Engineer: A phenylalanine sits midway along a strand at this site on the SseB-like protein, a type III secretion system protein from Micrococcales. Our starting point is a 92-residue minibinder.

Target sequence: MTFPSNDLEEMLRDANEDRLDIGTFLRALVRSTAWVPVSQGDNGEGPQIRTVRVESKPYVRVFTSEEQARAVLPEKNYINPVLGTVLRNLPSDWGLVINPNAELGFSVGSQTLRQILTEEGL

Starting binder: MLSFEEVLAAAERALAAFGGRRLRFLFAQRRRDKDGVVKIRIVFYDEDEGRRARLLVRLSPDGRISVRPEDYPEYAPLAEALAEELEEVLRQ

Predicted complex (target, then binder):
């Protein structure tokens, strides 16, 4: 497994090593493509975003590459959108977990996430 | 070893128990160092002080847990509360 393997992963590493401002990282993140696990919707509904509970709050899991995603959830389907376009359509109390089982991971609370989306016009 | 999500859940409980609505989770960073120690930096906002602050969680490969404030020592009781939450999770 290669890490970093793309620009987003380089920025994640730089942020975790205090070489990149967190706000700058978050603004780039929401404008990057990411791998988002989905389930098949029922009764003609489209793919459904998967969540993980953290203290009864939903968090969406995302991954910085297909390789990262399949290492954790090998049997799932994924979409590869510009991340902010998915996040802006989620309920406002949802947070974000990035690469939850990798050597480098990141998590954002829902209020911080909404603030970044607003600042970026998303 | 505790997962990132287990640490996040414990942190939310500790922030709520210690500060109620005063302390708000912002974001967290996780990395594994060369010696196998996992470091998780929990960043929160203190509404009363009007500032961000950080706790550093260290998870050793041998199962030892430490939590310390990185910015302001007055959060030492919060760090102790989080450490106790994490130890409880390990015992389960």
């Amino acid at each position: 497994m290669t890490f970093p393997s793309n620009d987003l992963e380089e920025m994640l590493r730089d942020a975790n090593e205090d070489r990149l401002d967190i706000g700058t990282f978050l603004r780039a993140l929401v404008r990057s493509t990411a791998w988002v696990p989905v389930s098949q919707g029922d009764n003609g509904e489209g793919p459904q975003i998967r969540t993980v509970r953290v203290e009864s709050k939903p968090y969406v899991r995302v991954f910085t590459s297909e390789e990262q995603a399949r290492a954790v959830l090998p049997e799932k389907n994924y979409i590869n959108p510009v991340l902010g376009t998915v996040l802006r359509n989620l309920p406002s109390d949802w947070g974000l977990v990035i690469n939850p089982n990798a050597e480098l991971g990141f998590s954002v609370g829902s209020q911080t996430l909404r603030q970044i989306l607003t600042e970026e016009g998303l | 070893m505790l997962s990132f999500e287990e640490v996040l859940a414990a942190a939310e409980r500790a922030l709520a128990a210690f500060g109620g609505r005063r302390l708000r989770f912002l974001f967290a960073q996780r990395r594994r160092d060369k010696d196998g120690v996992v470091k998780i930096r929990i960043v929160f906002y203190d509404e009363d002080e009007g500032r961000r602050a950080r706790l550093l969680v260290r998870l050793s490969p041998d199962g030892r847990i430490s939590v310390r404030p990185e910015d302001y020592p007055e959060y030492a009781p919060l760090a102790e509360a989080l450490a106790e939450e994490l130890e409880e999770v390990l015992r389960q």

Analyst: That is the target's Phe106. The binder's first strand pairs with that strand, and its first helix lies alongside. All structures and binding effects here are model predictions, not experimental findings.

Engineer: How would binder mutations to histidine in place of Phe27, leucine in place of Ala28, lysine in place of Arg32 and asparagine in place of Arg41 change the interaction?

Analyst: They are predicted to weaken it. His27 still touches the target's Ile22 and Phe106, but positions 32 and 41 lose salt bridges to its Glu103 and Asp18. No single mutation can be blamed.

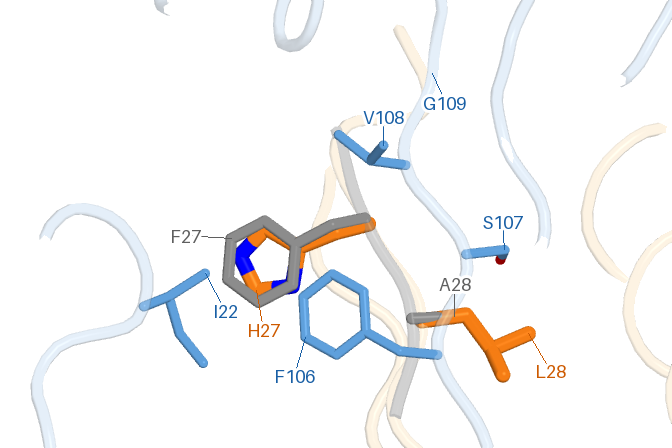
Histidine in place of Phe27 and leucine in place of Ala28 near target Ile22, Phe106 and Ser107, with old side chains gray, new ones orange and target residues blue. Only one of the repeated predictions is pictured each time, with dashes for its possible hydrogen bonds; only those that persist from model to model count as bonds in the text.

Engineer: Statement: glutamate in place of Arg24 would impair recognition. True?

Analyst: Not true; predicted recognition stays steady. This strand position still touches the target's Gln111, so the hydrogen bond it loses there seems dispensable.

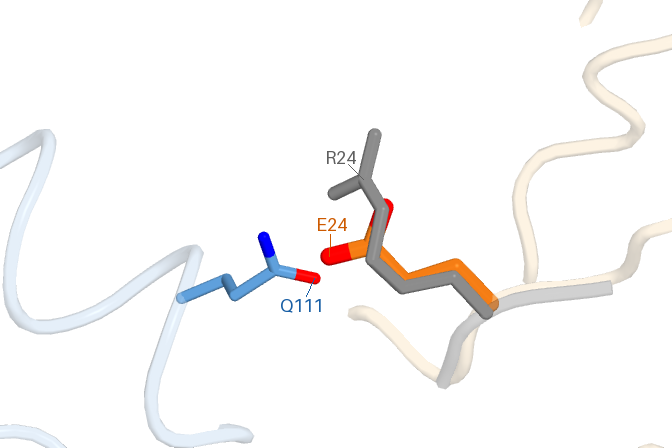
Glutamate in place of Arg24, beside target Gln111.

Engineer: Could glutamate in place of both Arg24 and Leu26, tyrosine in place of Phe27 and arginine in place of Asp35 weaken the interaction?

Analyst: Unlikely; they are predicted to strengthen it, and this variant becomes the parent sequence. Tyr27 keeps a ring against the target's Ile22 and Phe106. Glu26 retains the backbone bond to its Gly109 but loses one to Thr112, and Arg35, in a loop, makes no lasting contact. These contacts don't explain the gain.

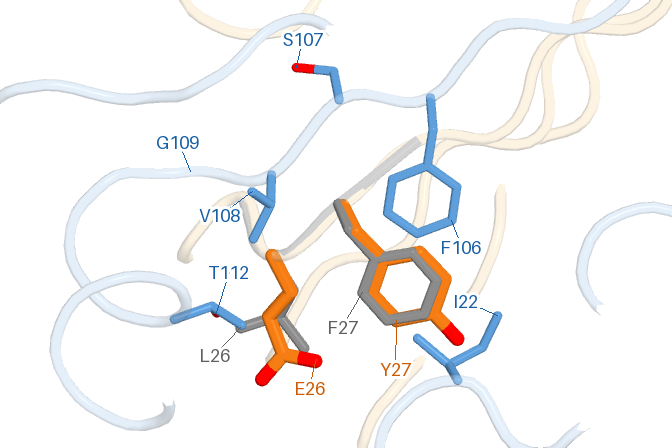
Tyrosine in place of Phe27 and glutamate in place of Leu26, near target Ile22, Phe106, Gly109 and Thr112.

Engineer: Would swapping the parent sequence for the variant with phenylalanine in place of Gln29 improve our hit?

Analyst: Yes, a predicted improvement, and it carries forward. Glutamine touched the target's Phe106 and hydrogen-bonded to the backbone of its Ala15. The ring nestles among target Leu12, Ala15, Asn16, Ile22 and Phe106, and covering that mostly nonpolar patch probably outweighs the lost bond.

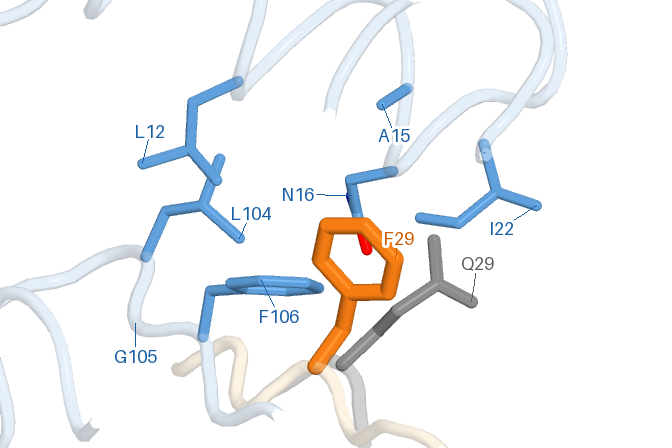
Phenylalanine in place of Gln29, among target Leu12, Ala15, Asn16, Ile22 and Phe106.

Engineer: How would leucine in place of both Phe4 and Glu26, lysine in place of Arg30 and aspartate in place of Pro73 change the interaction?

Analyst: They are expected to weaken it. Phe4, on the first helix, lay across the target's Gly105, Phe106 and Ser107, whereas leucine only grazes the surface. That may cost more than Lys30's added hydrogen bonds repay, though neither mutation is isolated.

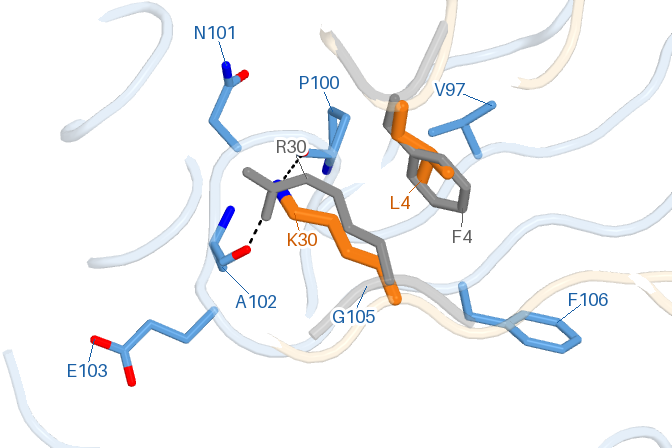
Lysine in place of Arg30 and leucine in place of Phe4, near target Pro100, Ala102, Gly105 and Phe106.

Engineer: Statement: leucine in place of Glu5, phenylalanine in place of Leu8, valine in place of Ala9 and arginine in place of Glu26 would impair recognition. True?

Analyst: True, predicted recognition suffers badly. Phe8 rests against the target's Val54, Tyr59 and Ser107, but positions 9 and 12 lose contact with its Glu55. The bulkier helix face may sit poorly, though position 26 also reverses charge.

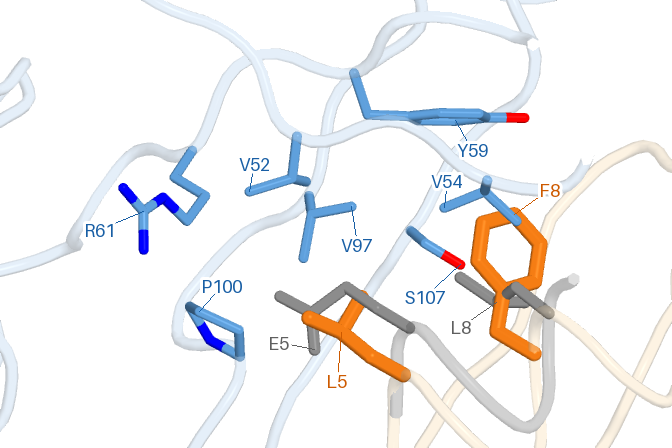
Leucine in place of Glu5 and phenylalanine in place of Leu8, near target Val54, Tyr59, Val97 and Ser107.

Engineer: Could lysine in place of Arg41 weaken the interaction?

Analyst: Unlikely; it should stay similar in the model. Either positive side chain reaches from the second strand to form a salt bridge with the target's Asp18.

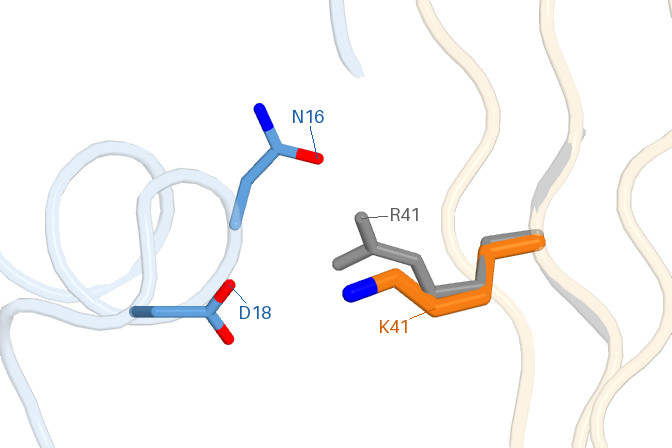
Lysine in place of Arg41, near target Asn16 and Asp18.

Engineer: Would the variant with arginine in place of Pro77 improve our hit?

Analyst: No, it is predicted to be a lateral change. Neither residue at this second-helix position engages the target.

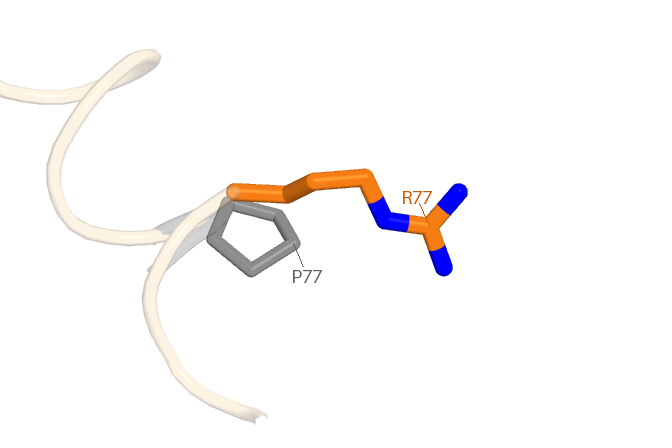
Arginine in place of Pro77, with no target residue close enough to draw.

Engineer: How would leucine in place of Phe29 change the interaction?

Analyst: The prediction is little change. Leucine misses the target's Leu12 but covers the rest of the patch, suggesting that nonpolar bulk matters more than aromaticity. Phenylalanine stays.

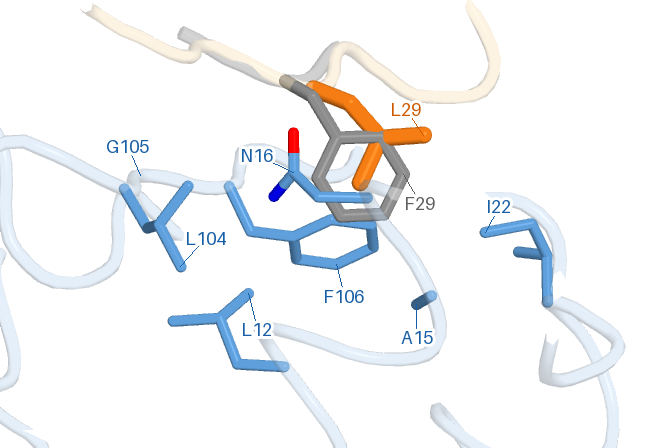
Leucine in place of Phe29, among target Leu12, Ala15, Ile22 and Phe106.

Engineer: Statement: methionine in place of Arg31 would impair recognition. True?

Analyst: Not true; computed recognition holds. Arginine only brushed the target, and methionine settles against its Asn16. The binder's Arg41 loses its salt bridge at no evident cost.

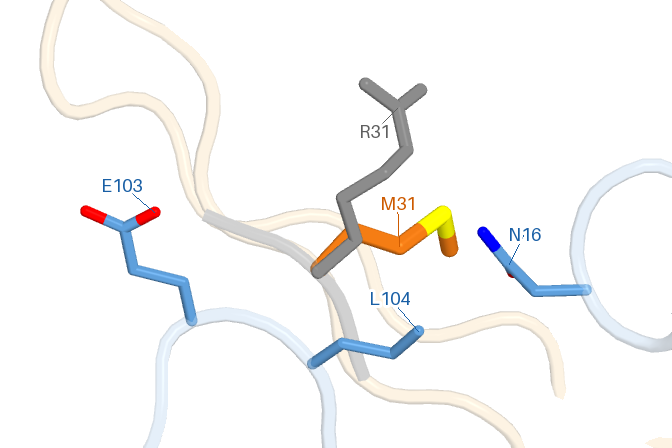
Methionine in place of Arg31, near target Asn16, Glu103 and Leu104.

Engineer: Could asparagine in place of Arg31 weaken the interaction?

Analyst: Unlikely; predicted binding is similar, even with a new hydrogen bond to the target's Asn16. This strand position seems to accept charged, polar and nonpolar residues alike.

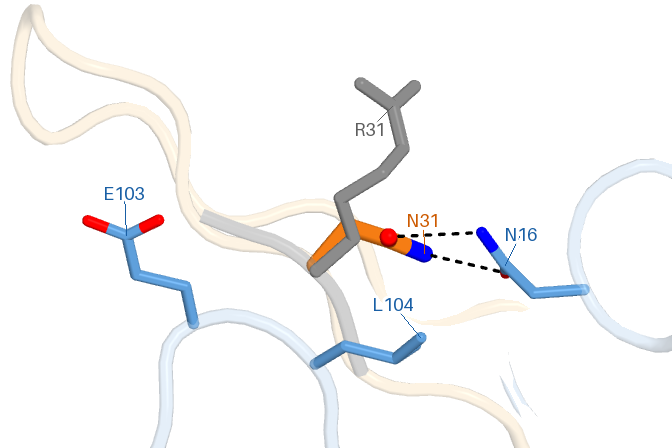
Asparagine in place of Arg31, near target Asn16, Glu103 and Leu104.

Engineer: Would the variant with tyrosine in place of Phe4 improve our hit?

Analyst: No, a large predicted setback. Tyrosine keeps the ring's contacts and adds hydrogen bonds to the target's Ser107, but the binder's Ala9 loses target Val54 and Glu55. Accommodating the hydroxyl may displace the helix.

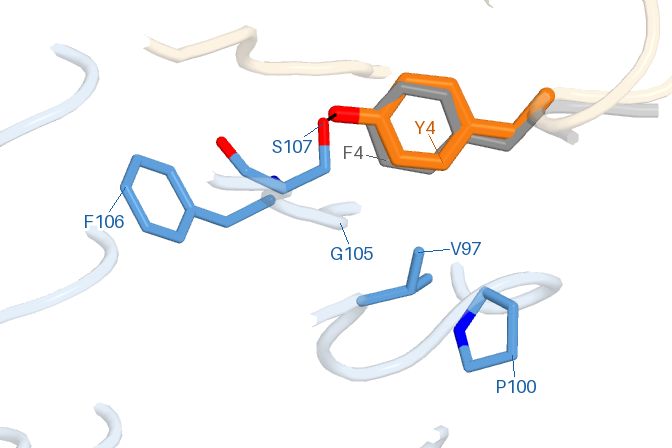
Tyrosine in place of Phe4, near target Val97, Gly105, Phe106 and Ser107.

Engineer: How would lysine in place of Arg13, isoleucine in place of Glu24, asparagine in place of Glu26 and leucine in place of Arg30 change the interaction?

Analyst: Hardly at all, by prediction. Position 13 loses its salt bridge to the target's Glu55 and position 30 its hydrogen bond to Ala102, while Asn26 gains one to Thr112. The backbone pairing survives, which may be why the variant holds up.

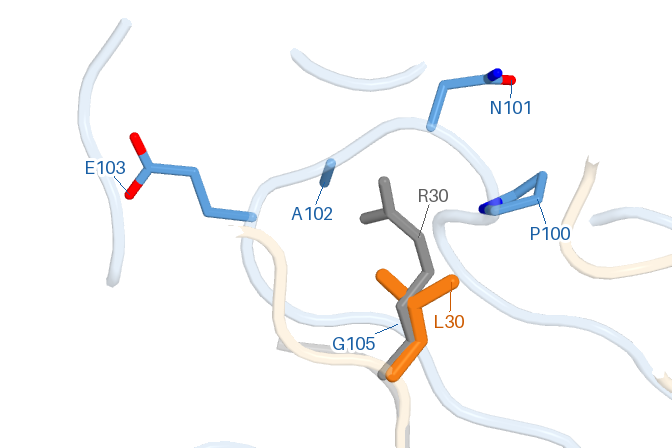
Leucine in place of Arg30, near target Pro100, Ala102 and Gly105.

Engineer: Statement: glutamate in place of Arg52 would impair recognition. True?

Analyst: Not true; modelled recognition stays level. This third-strand arginine only skimmed the target's Ile22, so there was probably little to lose.

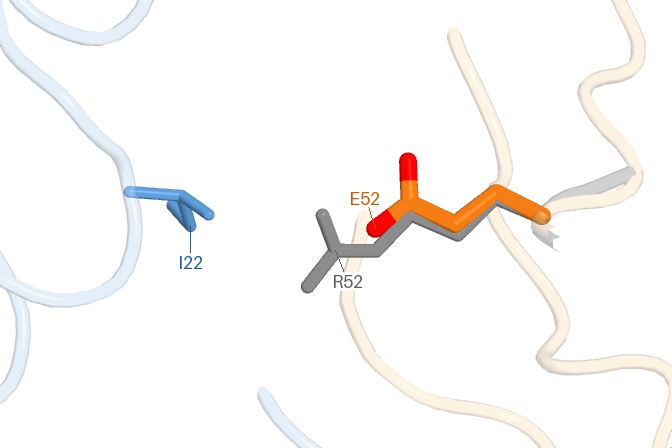
Glutamate in place of Arg52, near target Ile22.

Engineer: Could leucine in place of both Phe4 and Glu26, glutamate in place of Arg13 and phenylalanine in place of Tyr27 weaken the interaction?

Analyst: Yes, severely, according to the prediction. Phe27 keeps tyrosine's contacts, but Leu4 leaves the target strand for its Pro100, and Glu13 puts a like charge beside its Glu55. Both plausibly contribute.

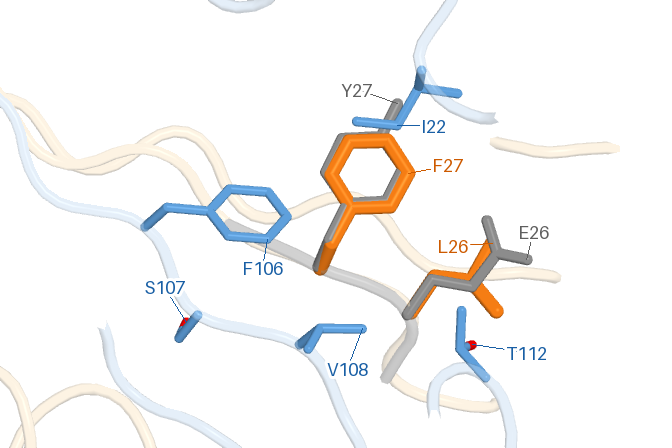
Phenylalanine in place of Tyr27 and leucine in place of Glu26, near target Ile22, Phe106, Val108 and Thr112.

Engineer: Would the variant with isoleucine in place of Ala28 improve our hit?

Analyst: No, a predicted setback. The backbone bond to the target's Ser107 remains, but the binder's Phe25 loses that residue and the helix contacts shift. Extra bulk may crowd the binder's own packing, as it might have with leucine earlier.

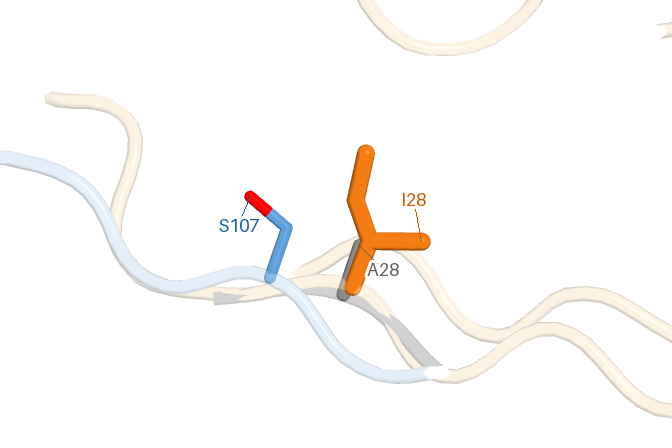
Isoleucine in place of Ala28, beside target Ser107.

Engineer: How would valine in place of both Leu8 and Arg13, aspartate in place of Glu12 and proline in place of Glu26 change the interaction?

Analyst: They are predicted to weaken it. Asp12 gains a salt bridge to the target's Lys57, but Val13 loses the one to its Glu55. Proline has no amide hydrogen, and the backbone bond to target Gly109 disappears, a likely contributor.

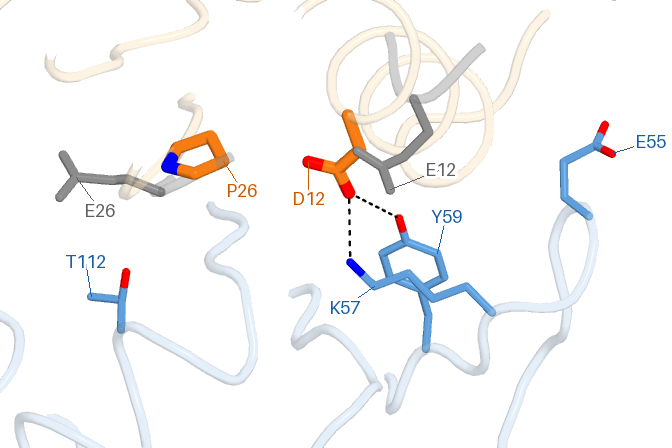
Aspartate in place of Glu12 and proline in place of Glu26, near target Glu55, Lys57, Tyr59 and Thr112.

Engineer: Statement: histidine in place of Arg13, methionine in place of Glu26, lysine in place of Phe29 and isoleucine in place of Arg32 would impair recognition. True?

Analyst: True, predicted recognition falls. Lys29 forms a salt bridge with the target's Asp18 but abandons its Leu12, Ala15 and Ile22. Uncovering that patch probably hurts, though His13 also gives up a salt bridge.

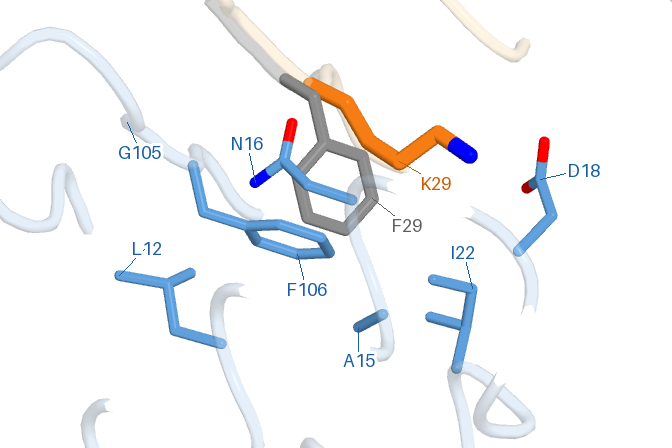
Lysine in place of Phe29, near target Leu12, Ala15, Asp18, Ile22 and Phe106.

Engineer: Which design comes out best overall?

Analyst: The parent sequence carrying Glu24, Glu26, Tyr27, Phe29 and Arg35, which is predicted to bind far better than the start.

Final binder: MLSFEEVLAAAERALAAFGGRRLEFEYAFRRRDKRGVVKIRIVFYDEDEGRRARLLVRLSPDGRISVRPEDYPEYAPLAEALAEELEEVLRQ

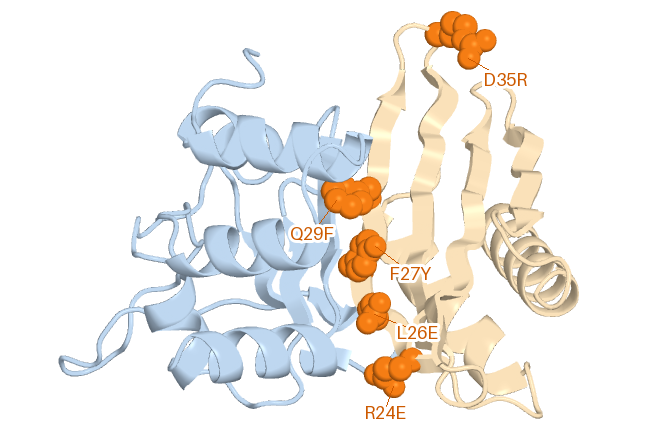
The final complex, with the target pale blue, the binder pale orange and side chains that differ from the start as orange spheres.

Engineer: What does this target want from a binder?

Analyst: The predictions favor a strand whose positions 26, 28, 30 and 32 pair with the backbone of target Gly109, Ser107, Gly105 and Glu103. They favor phenylalanine at binder position 4, a small residue at 28, and phenylalanine or leucine at 29, beside a ring at 27, covering target Ile22 and Phe106. Binder positions 24, 31, 52 and 77 look tolerant, and individual salt bridges seem secondary.

They disfavor tyrosine at 4 and isoleucine at 28. On evidence from combined mutations only, they also argue against leucine at 4, a bulkier helix face, a negative charge at 13, proline at 26 and lysine at 29.